Designing a nanobody against a PqqD family protein

The target is a PqqD family protein from Myxococcia: MSGKQAKGGGKAKGGGKERRYRRHPDVAHRIIDGTAVIVVPATQSMHTLNEVGSFIWQSCEGKTEAEIVEAIVAEFEVDEATARADFAAFAADLIEKKMLVAQQE

The starting binder is a nanobody: QVQLVESGGGLVQPGGSLRLSCAASGSDLNIDEMGWYRQAPGEQRESVASMVRDRTDYYADSVKGRFTISRDNAKNTVALQMNSLKPEDTAVYYCHAVRLKKGIIDHYWGQGTQVTVSS

The two are predicted to dock like this:
């Protein structure tokens, strides 16, 4: 099986900072039986995530969108385009809720 | 971003009545469930009554026949009519709302309103 892992080398996204995702520092969370439960004191709210959301929450720290989408595709039965679209919507929602941040690093 | 504001609490004699109201405001007010919890001093917070959309989902056994929950989805409000009040109903009452979105269950809480039933 030649070349299946031969990506076009380490194609860095340039030599500078890249947009990376991190959990918001002001939330508290616990993982209960694989489910992420997140408390946001600033908005007096609590949120629980489904299976895919809990996976993302646990694995997203310090990663780019591409890395996160790759992880989703590797873990779940979903194509890359769907995973990318779903992650984009999910991340935007969590950023609005002050649960996630995206920062050039 | 849902904020809940309760009103209607107060001091009442046993056998009396109170009506609690809660208004939801903010963005994306397609709220799936609204209801009431209460917490007495030294006790865990417990569910009192709830509605899923237009249908009553739950009443605690201790309040059945005495409390009536109602909801106005156009105004994003929920009310709790409390009749035949007993000292055991003394608690802080919290409005609660649940919003279901793809992949997330959002829970929102009010700051609470005190109900005191005392002779």
């Amino acid at each position: 099986m030649s070349g299946k892992q031969a990506k076009g080398g380490g194609k860095a996204k340039g030599g500078g900072k890249e947009r990376r995702y991190r959990r918001h520092p002001d939330v508290a969370h616990r993982i209960i039986d694989g489910t992420a439960v997140i408390v946001v004191p600033a908005t007096q709210s609590m949120h629980t995530l489904n299976e895919v959301g809990s996976f993302i929450w646990q694995s997203c720290e310090g990663k780019t969108e591409a890395e996160i989408v790759e992880a989703i595709v590797a873990e779940f039965e979903v194509d890359e385009a769907t995973a990318r679209a779903d992650f984009a919507a999910f991340a935007a929602d969590l950023i609005e809720k002050k649960m996630l941040v995206a920062q050039q690093e | 971003q849902v904020q809940l504001v309760e009103s209607g609490g107060g001091l009442v004699q046993p056998g009396g009545s109170l009506r609690l109201s809660c208004a939801a405001s903010g963005s994306d007010l397609n709220i799936d469930e609204m209801g009431w919890y209460r917490q007495a001093p030294g006790e865990q917070r417990e569910s009192v009554a709830s509605m899923v959309r237009d249908r009553t989902d739950y009443y605690a056994d201790s309040v059945k026949g005495r409390f009536t929950i109602s909801r106005d989805n156009a105004k994003n409000t929920v009310a709790l009519q409390m009749n035949s009040l007993k000292p055991e109903d003394t608690a802080v009452y919290y409005c609660h709302a649940v919003r279901l979105k793809k992949g997330i269950i959002d829970h929102y809480w009010g700051q609470g309103t005190q109900v005191t039933v005392s002779s």

The site spans a target strand, Q44 to L49, the loop residue N50 and neighboring helices. The binder's CDR3 loop runs along that strand, making backbone hydrogen bonds to it. Numbering is sequential along each chain, with no antibody scheme. Every structure here, and every verdict on binding, is computed rather than measured. Changes always refer to binder residues.

1. Problem: How would you describe the impact of K101L, K102T and I104V on binding? Solution: Negative, most likely. Binder K101 forms a salt bridge with target D93, K102 grazes target D86, and I104 rests on target L49 and F90. The candidate cannot be placed reliably, perhaps because it loses both positive charges and shortens a hydrophobic side chain.

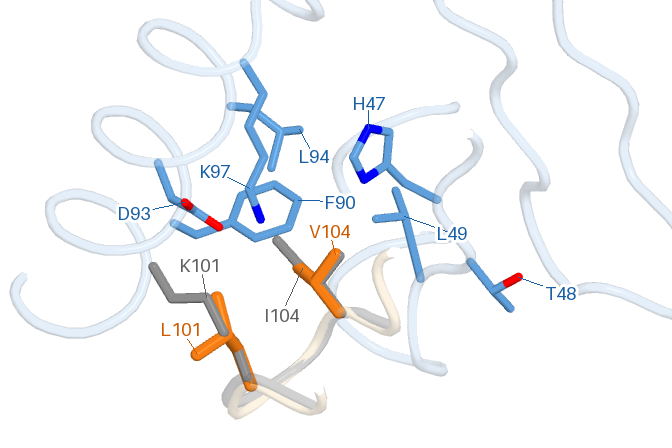
I104V and K101L near target L49, F90 and D93, with old side chains gray, new ones orange and target residues blue. These views use one predicted model apiece and draw its polar contacts as dashes; a bond that most other predictions lack is treated as absent in the text.

2. Problem: Suppose someone says D57E and G103Y would impair recognition of the target. True? Solution: Not true; predicted recognition improves greatly. Glycine 103 offers only a backbone hydrogen bond to target N50. Tyrosine keeps it, nestles against target N50, V52, G53, I56, D86 and F90, and hydrogen-bonds to D86. Binder K102 also engages N50 and D86. Position 57 makes no lasting contact, so the ring filling a largely hydrophobic pocket is the likelier cause. Both changes are carried forward.

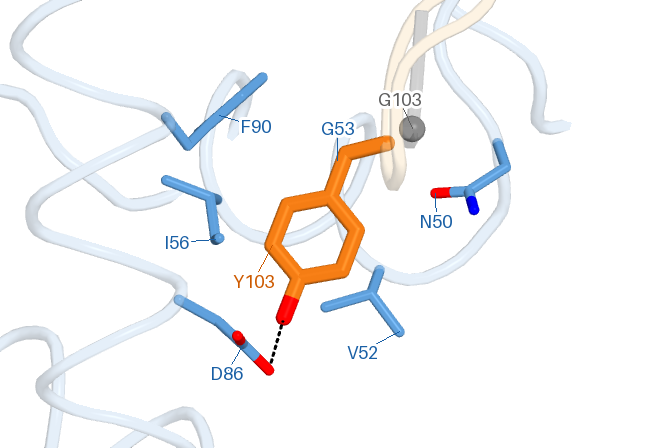
G103Y among target N50, V52, I56, D86 and F90.

3. Problem: Is the effect of Y103D and D106E on affinity positive, negative, or null? Solution: Strongly negative, by prediction. Y103 fills its pocket, while binder D106 hydrogen-bonds to target H47 and pairs with K97. The candidate has no dependable binding position. Aspartate at 103 would bring negative charge beside target D86, and the longer glutamate may fit poorly at 106.

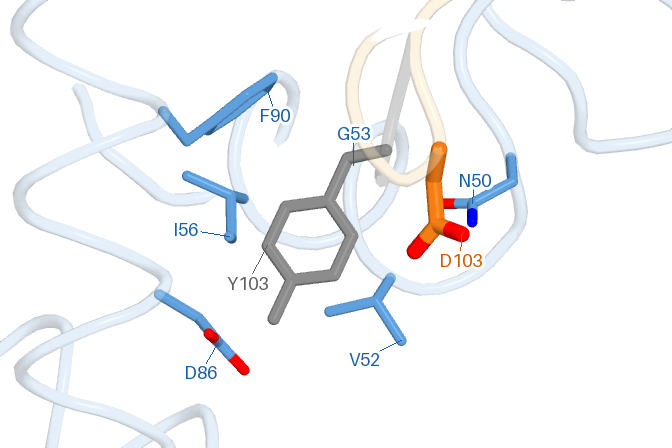
Y103D laid onto the earlier design's pose, near target V52, D86 and F90.

4. Problem: Do S27T and R99T strengthen binding to the target? Solution: No, predicted binding stays about the same. Threonine at 27 preserves serine's hydrogen bond to target E96. R99T removes a positive charge near target K97, with no evident benefit in this pairing. Neither change is kept.

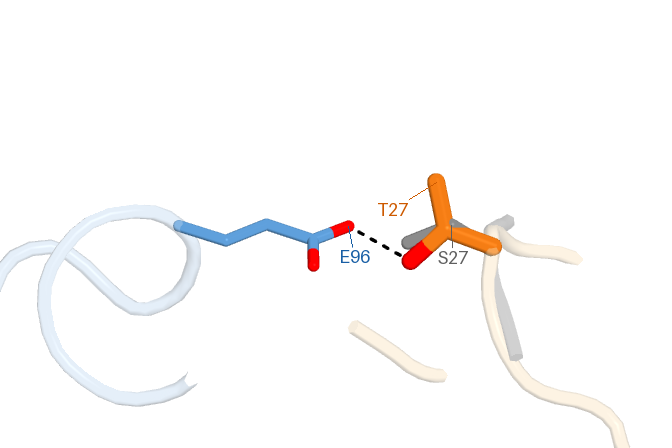
S27T beside target E96.

5. Problem: What impact do Y103H and I105Y have on binding? Solution: A negative one, most likely. Histidine retains much of tyrosine's packing and hydrogen-bonds to target N50 and D86, but it no longer reaches I56. Binder K102 also loses its bond to N50. Position 105 keeps its backbone bond to target T48, so the smaller, more polar ring at 103 is a plausible culprit.

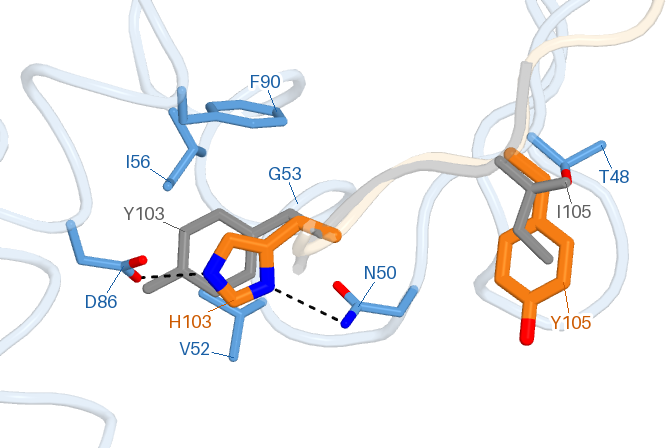
Y103H and I105Y with target T48, N50, I56 and D86.

6. Problem: The claim is that E33K and R99I would impair recognition. True? Solution: Not true; recognition is predicted to improve. Binder position 33 has no stable target contact before or after, and isoleucine at 99 removes the like charge near target K97. Yet R99T removed that charge without a gain, so the contacts do not fully explain this result. Both changes join the best design so far.

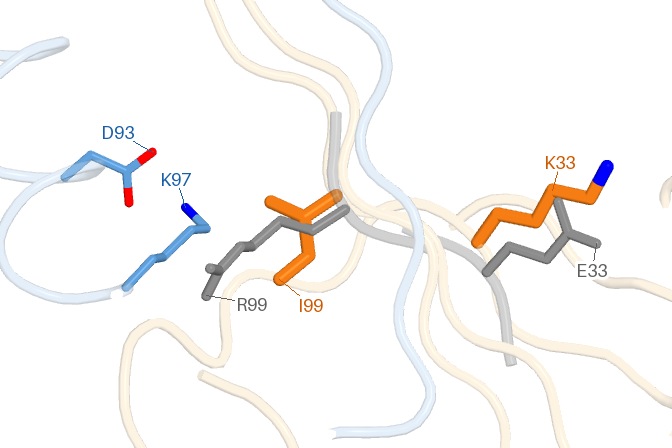
R99I and E33K, shown with target D93 and K97.

7. Problem: Is the effect of K101W, Y103N and Y108Q positive, negative, or null? Solution: Predicted affinity falls sharply. These changes remove the lysine paired with target D93, the ring in the pocket, and the ring lying on target S45 and H47. No reliable placement emerges, and the blame cannot be divided among them.

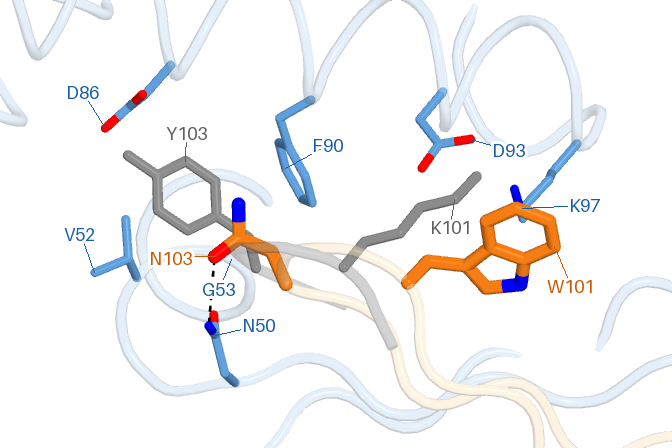
Y103N and K101W near target V52, D86, F90 and D93.

8. Problem: Do V52L, R55G and I105T strengthen binding? Solution: Yes, modelled binding gets stronger. Binder positions 52 and 55, in CDR2, make no consistent target contact in either form. Threonine at 105 keeps the backbone bond to target T48, while Y103 stops packing against N50. The contacts leave the gain unexplained. All three changes are carried forward.

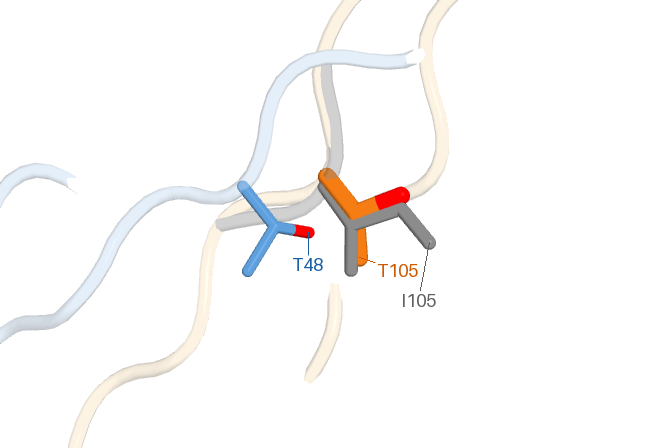
I105T beside target T48.

9. Problem: How would you describe the impact of Y103L and Y108N? Solution: Probably negative for binding. Leucine still meets target V52, D86 and F90 but misses G53 and I56. Asparagine only brushes target Q44 and S45, where tyrosine lay against S45 and H47. Binder I104 also loses target F90. The smaller side chains seem to cover too little surface.

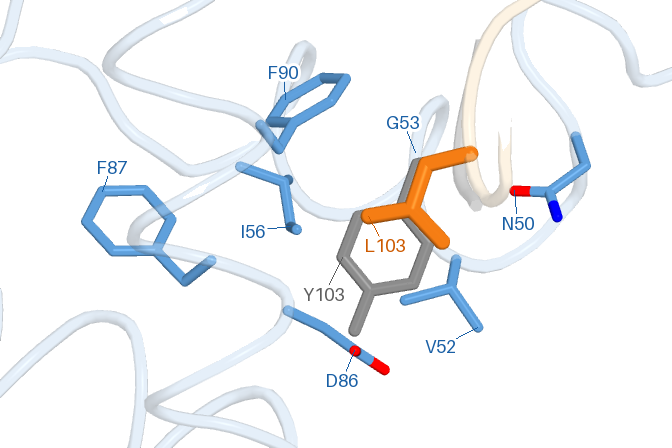
Y103L with target V52, G53, I56, D86 and F90.

10. Problem: Y103W, I104K and T105S would impair recognition: true or not? Solution: True, predicted recognition is badly impaired. The binder docks differently, with tryptophan against target V52, I72, F76, V78 and D86. Position 104 gives up its packing on target H47, L49 and F90, and 105 loses its backbone bond to T48. A bulkier ring next to a charge in a hydrophobic spot may dislodge the loop.

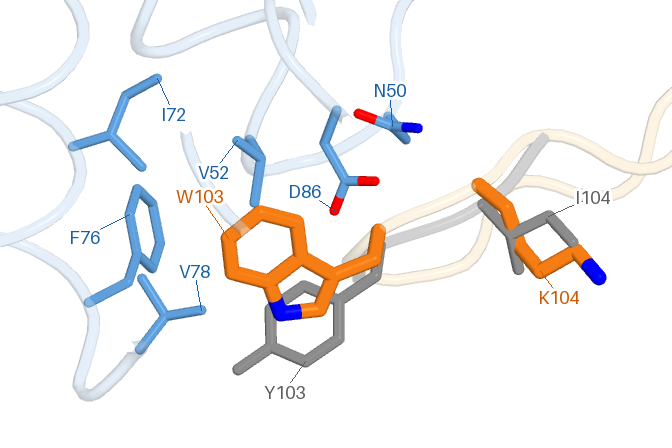
Y103W and I104K, with the old binder laid onto the new pose, near target V52, I72, F76 and V78.

11. Problem: Do K101P and D106S have a positive, negative, or null effect on affinity? Solution: The computed effect is strongly negative. Proline loses the salt bridge to target D93. Serine keeps the hydrogen bond and packing with target H47 but cannot form the salt bridge to K97. Y103 remains in its pocket, which suggests these charge pairs matter in their own right, though proline may also distort the loop.

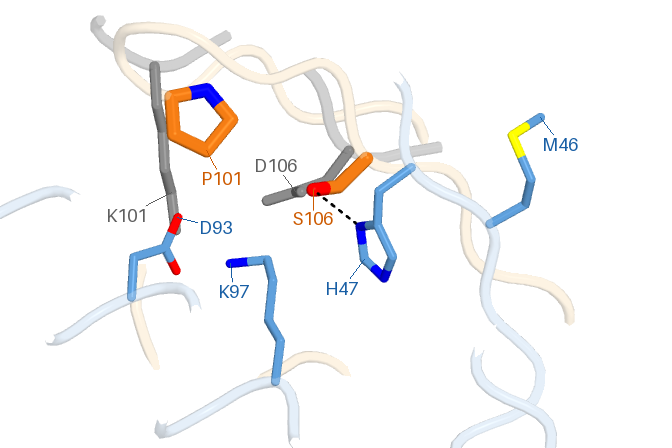
D106S and K101P with target H47, D93 and K97.

12. Problem: Do Y103G and D106R strengthen binding? Solution: No, binding is expected to be much weaker. Glycine empties the pocket, and arginine puts a positive charge where aspartate paired with target K97. The model finds no convincing arrangement. Because the starting binder docks with glycine at 103, the charge reversal probably contributes.

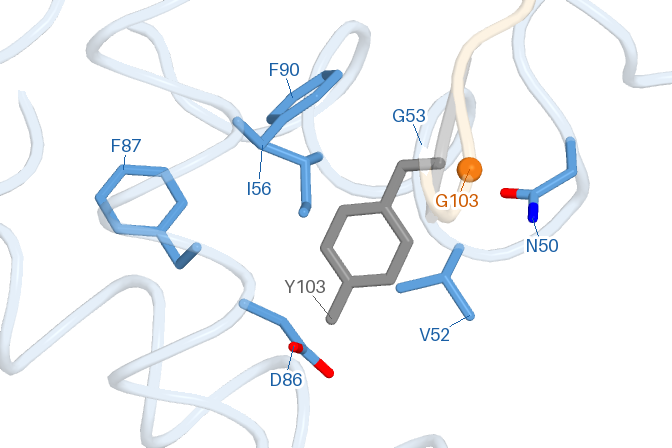
Y103G laid onto the earlier design's pose, near target V52, I56, D86 and F90.

13. Problem: What is the impact of S27K, T105Y and Y108H on binding? Solution: Very negative, most likely. Lysine at 27 loses the hydrogen bond to target E96, and histidine at 108 fails to hold onto target S45 and H47. Tyrosine at 105 keeps its backbone bond and adds packing on target T48 and N50, but any benefit appears to be outweighed.

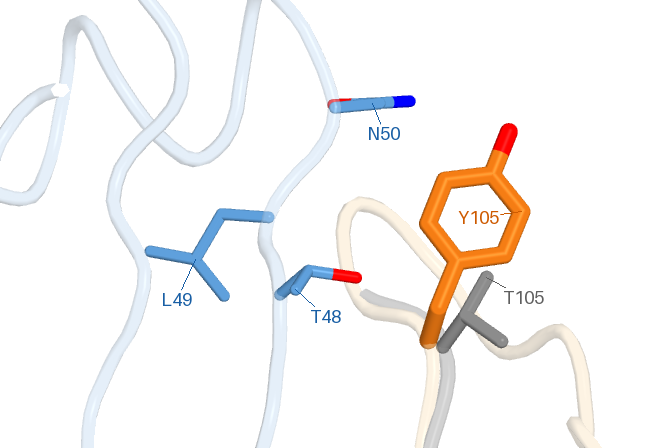
T105Y against target T48, L49 and N50.

14. Problem: Is it true that K102Y, Y103W and I104A would impair recognition? Solution: True, the prediction is for poorer recognition. Position 102 keeps its backbone bond to target N50 but loses its salt bridge with D86. Tryptophan turns away from target V52, G53 and I56 toward A89, F90 and D93, perhaps because it is too large for tyrosine's place. Alanine at 104 loses isoleucine's packing on target H47, L49 and F90.

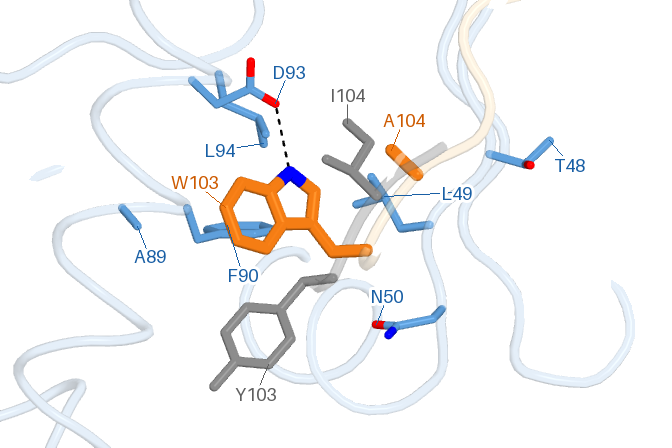
Y103W and I104A near target L49, A89, F90 and D93.

15. Problem: Is the effect of S27A and Y108F on affinity positive, negative, or null? Solution: Negative, as modelled. Each change removes a hydroxyl group. Phenylalanine lies on target S45 and H47 as tyrosine does, whereas alanine cannot hydrogen-bond to target E96. That lost bond is the more visible explanation, although neither change is tested alone.

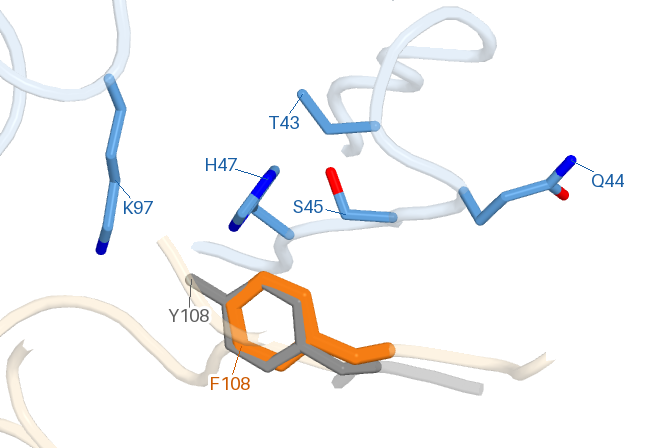
Y108F beside target S45 and H47.

16. Problem: Do L52S, K102G and Y103M strengthen binding? Solution: No, predicted binding gets far weaker. Binder position 52 still makes no lasting contact, and methionine reaches the same pocket residues as tyrosine. Glycine at 102, however, loses the salt bridge to target D86 and the backbone bond to N50, and binder S27 lets go of target E96. Occupying the pocket seems insufficient without this support.

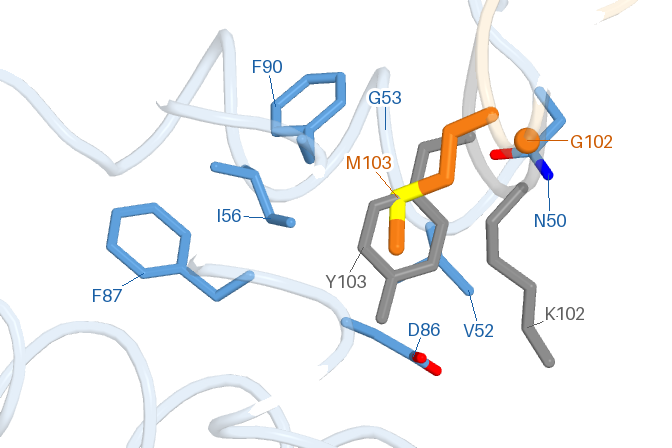
Y103M and K102G with target N50, V52, I56, D86 and F90.

The best design overall is candidate 8, which carries E33K, V52L, R55G, D57E, R99I, G103Y and I105T. It is predicted to bind far better than the start, with a confidently modelled interface.

Its sequence is: QVQLVESGGGLVQPGGSLRLSCAASGSDLNIDKMGWYRQAPGEQRESVASMLRDGTEYYADSVKGRFTISRDNAKNTVALQMNSLKPEDTAVYYCHAVILKKYITDHYWGQGTQVTVSS

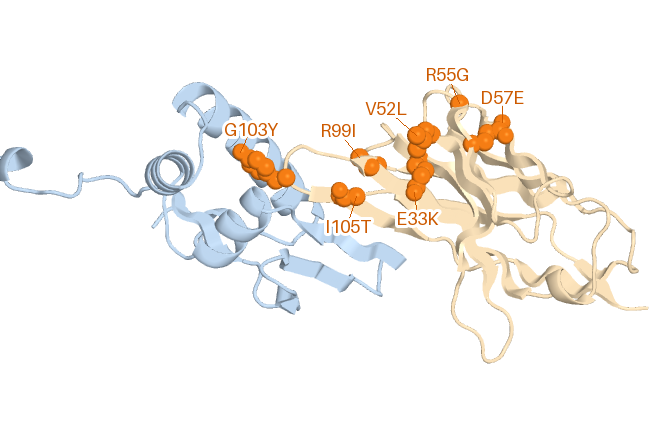
The final complex, with the target pale blue, the binder pale orange and side chains that differ from the start as orange spheres.

What does this target want? The predictions favor a CDR3 whose backbone pairs with target Q44, M46, T48 and N50, and a tyrosine at binder position 103 in the pocket formed by target V52, G53, I56, D86 and F90. Beside it, they favor isoleucine at 104 against target L49 and F90, and tyrosine at 108 over S45 and H47. Position 105 bonds through its backbone, and threonine serves there.

They also favor matched charges: lysines at binder 101 and 102 for target D93 and D86, and aspartate at 106 for target K97. A small hydroxyl side chain at binder 27, serine or threonine, suits target E96.

The changes to avoid are those that replace Y103, shrink or charge position 104, or break these salt bridges. Every candidate here changes several residues at once, so these single-position preferences remain inferences.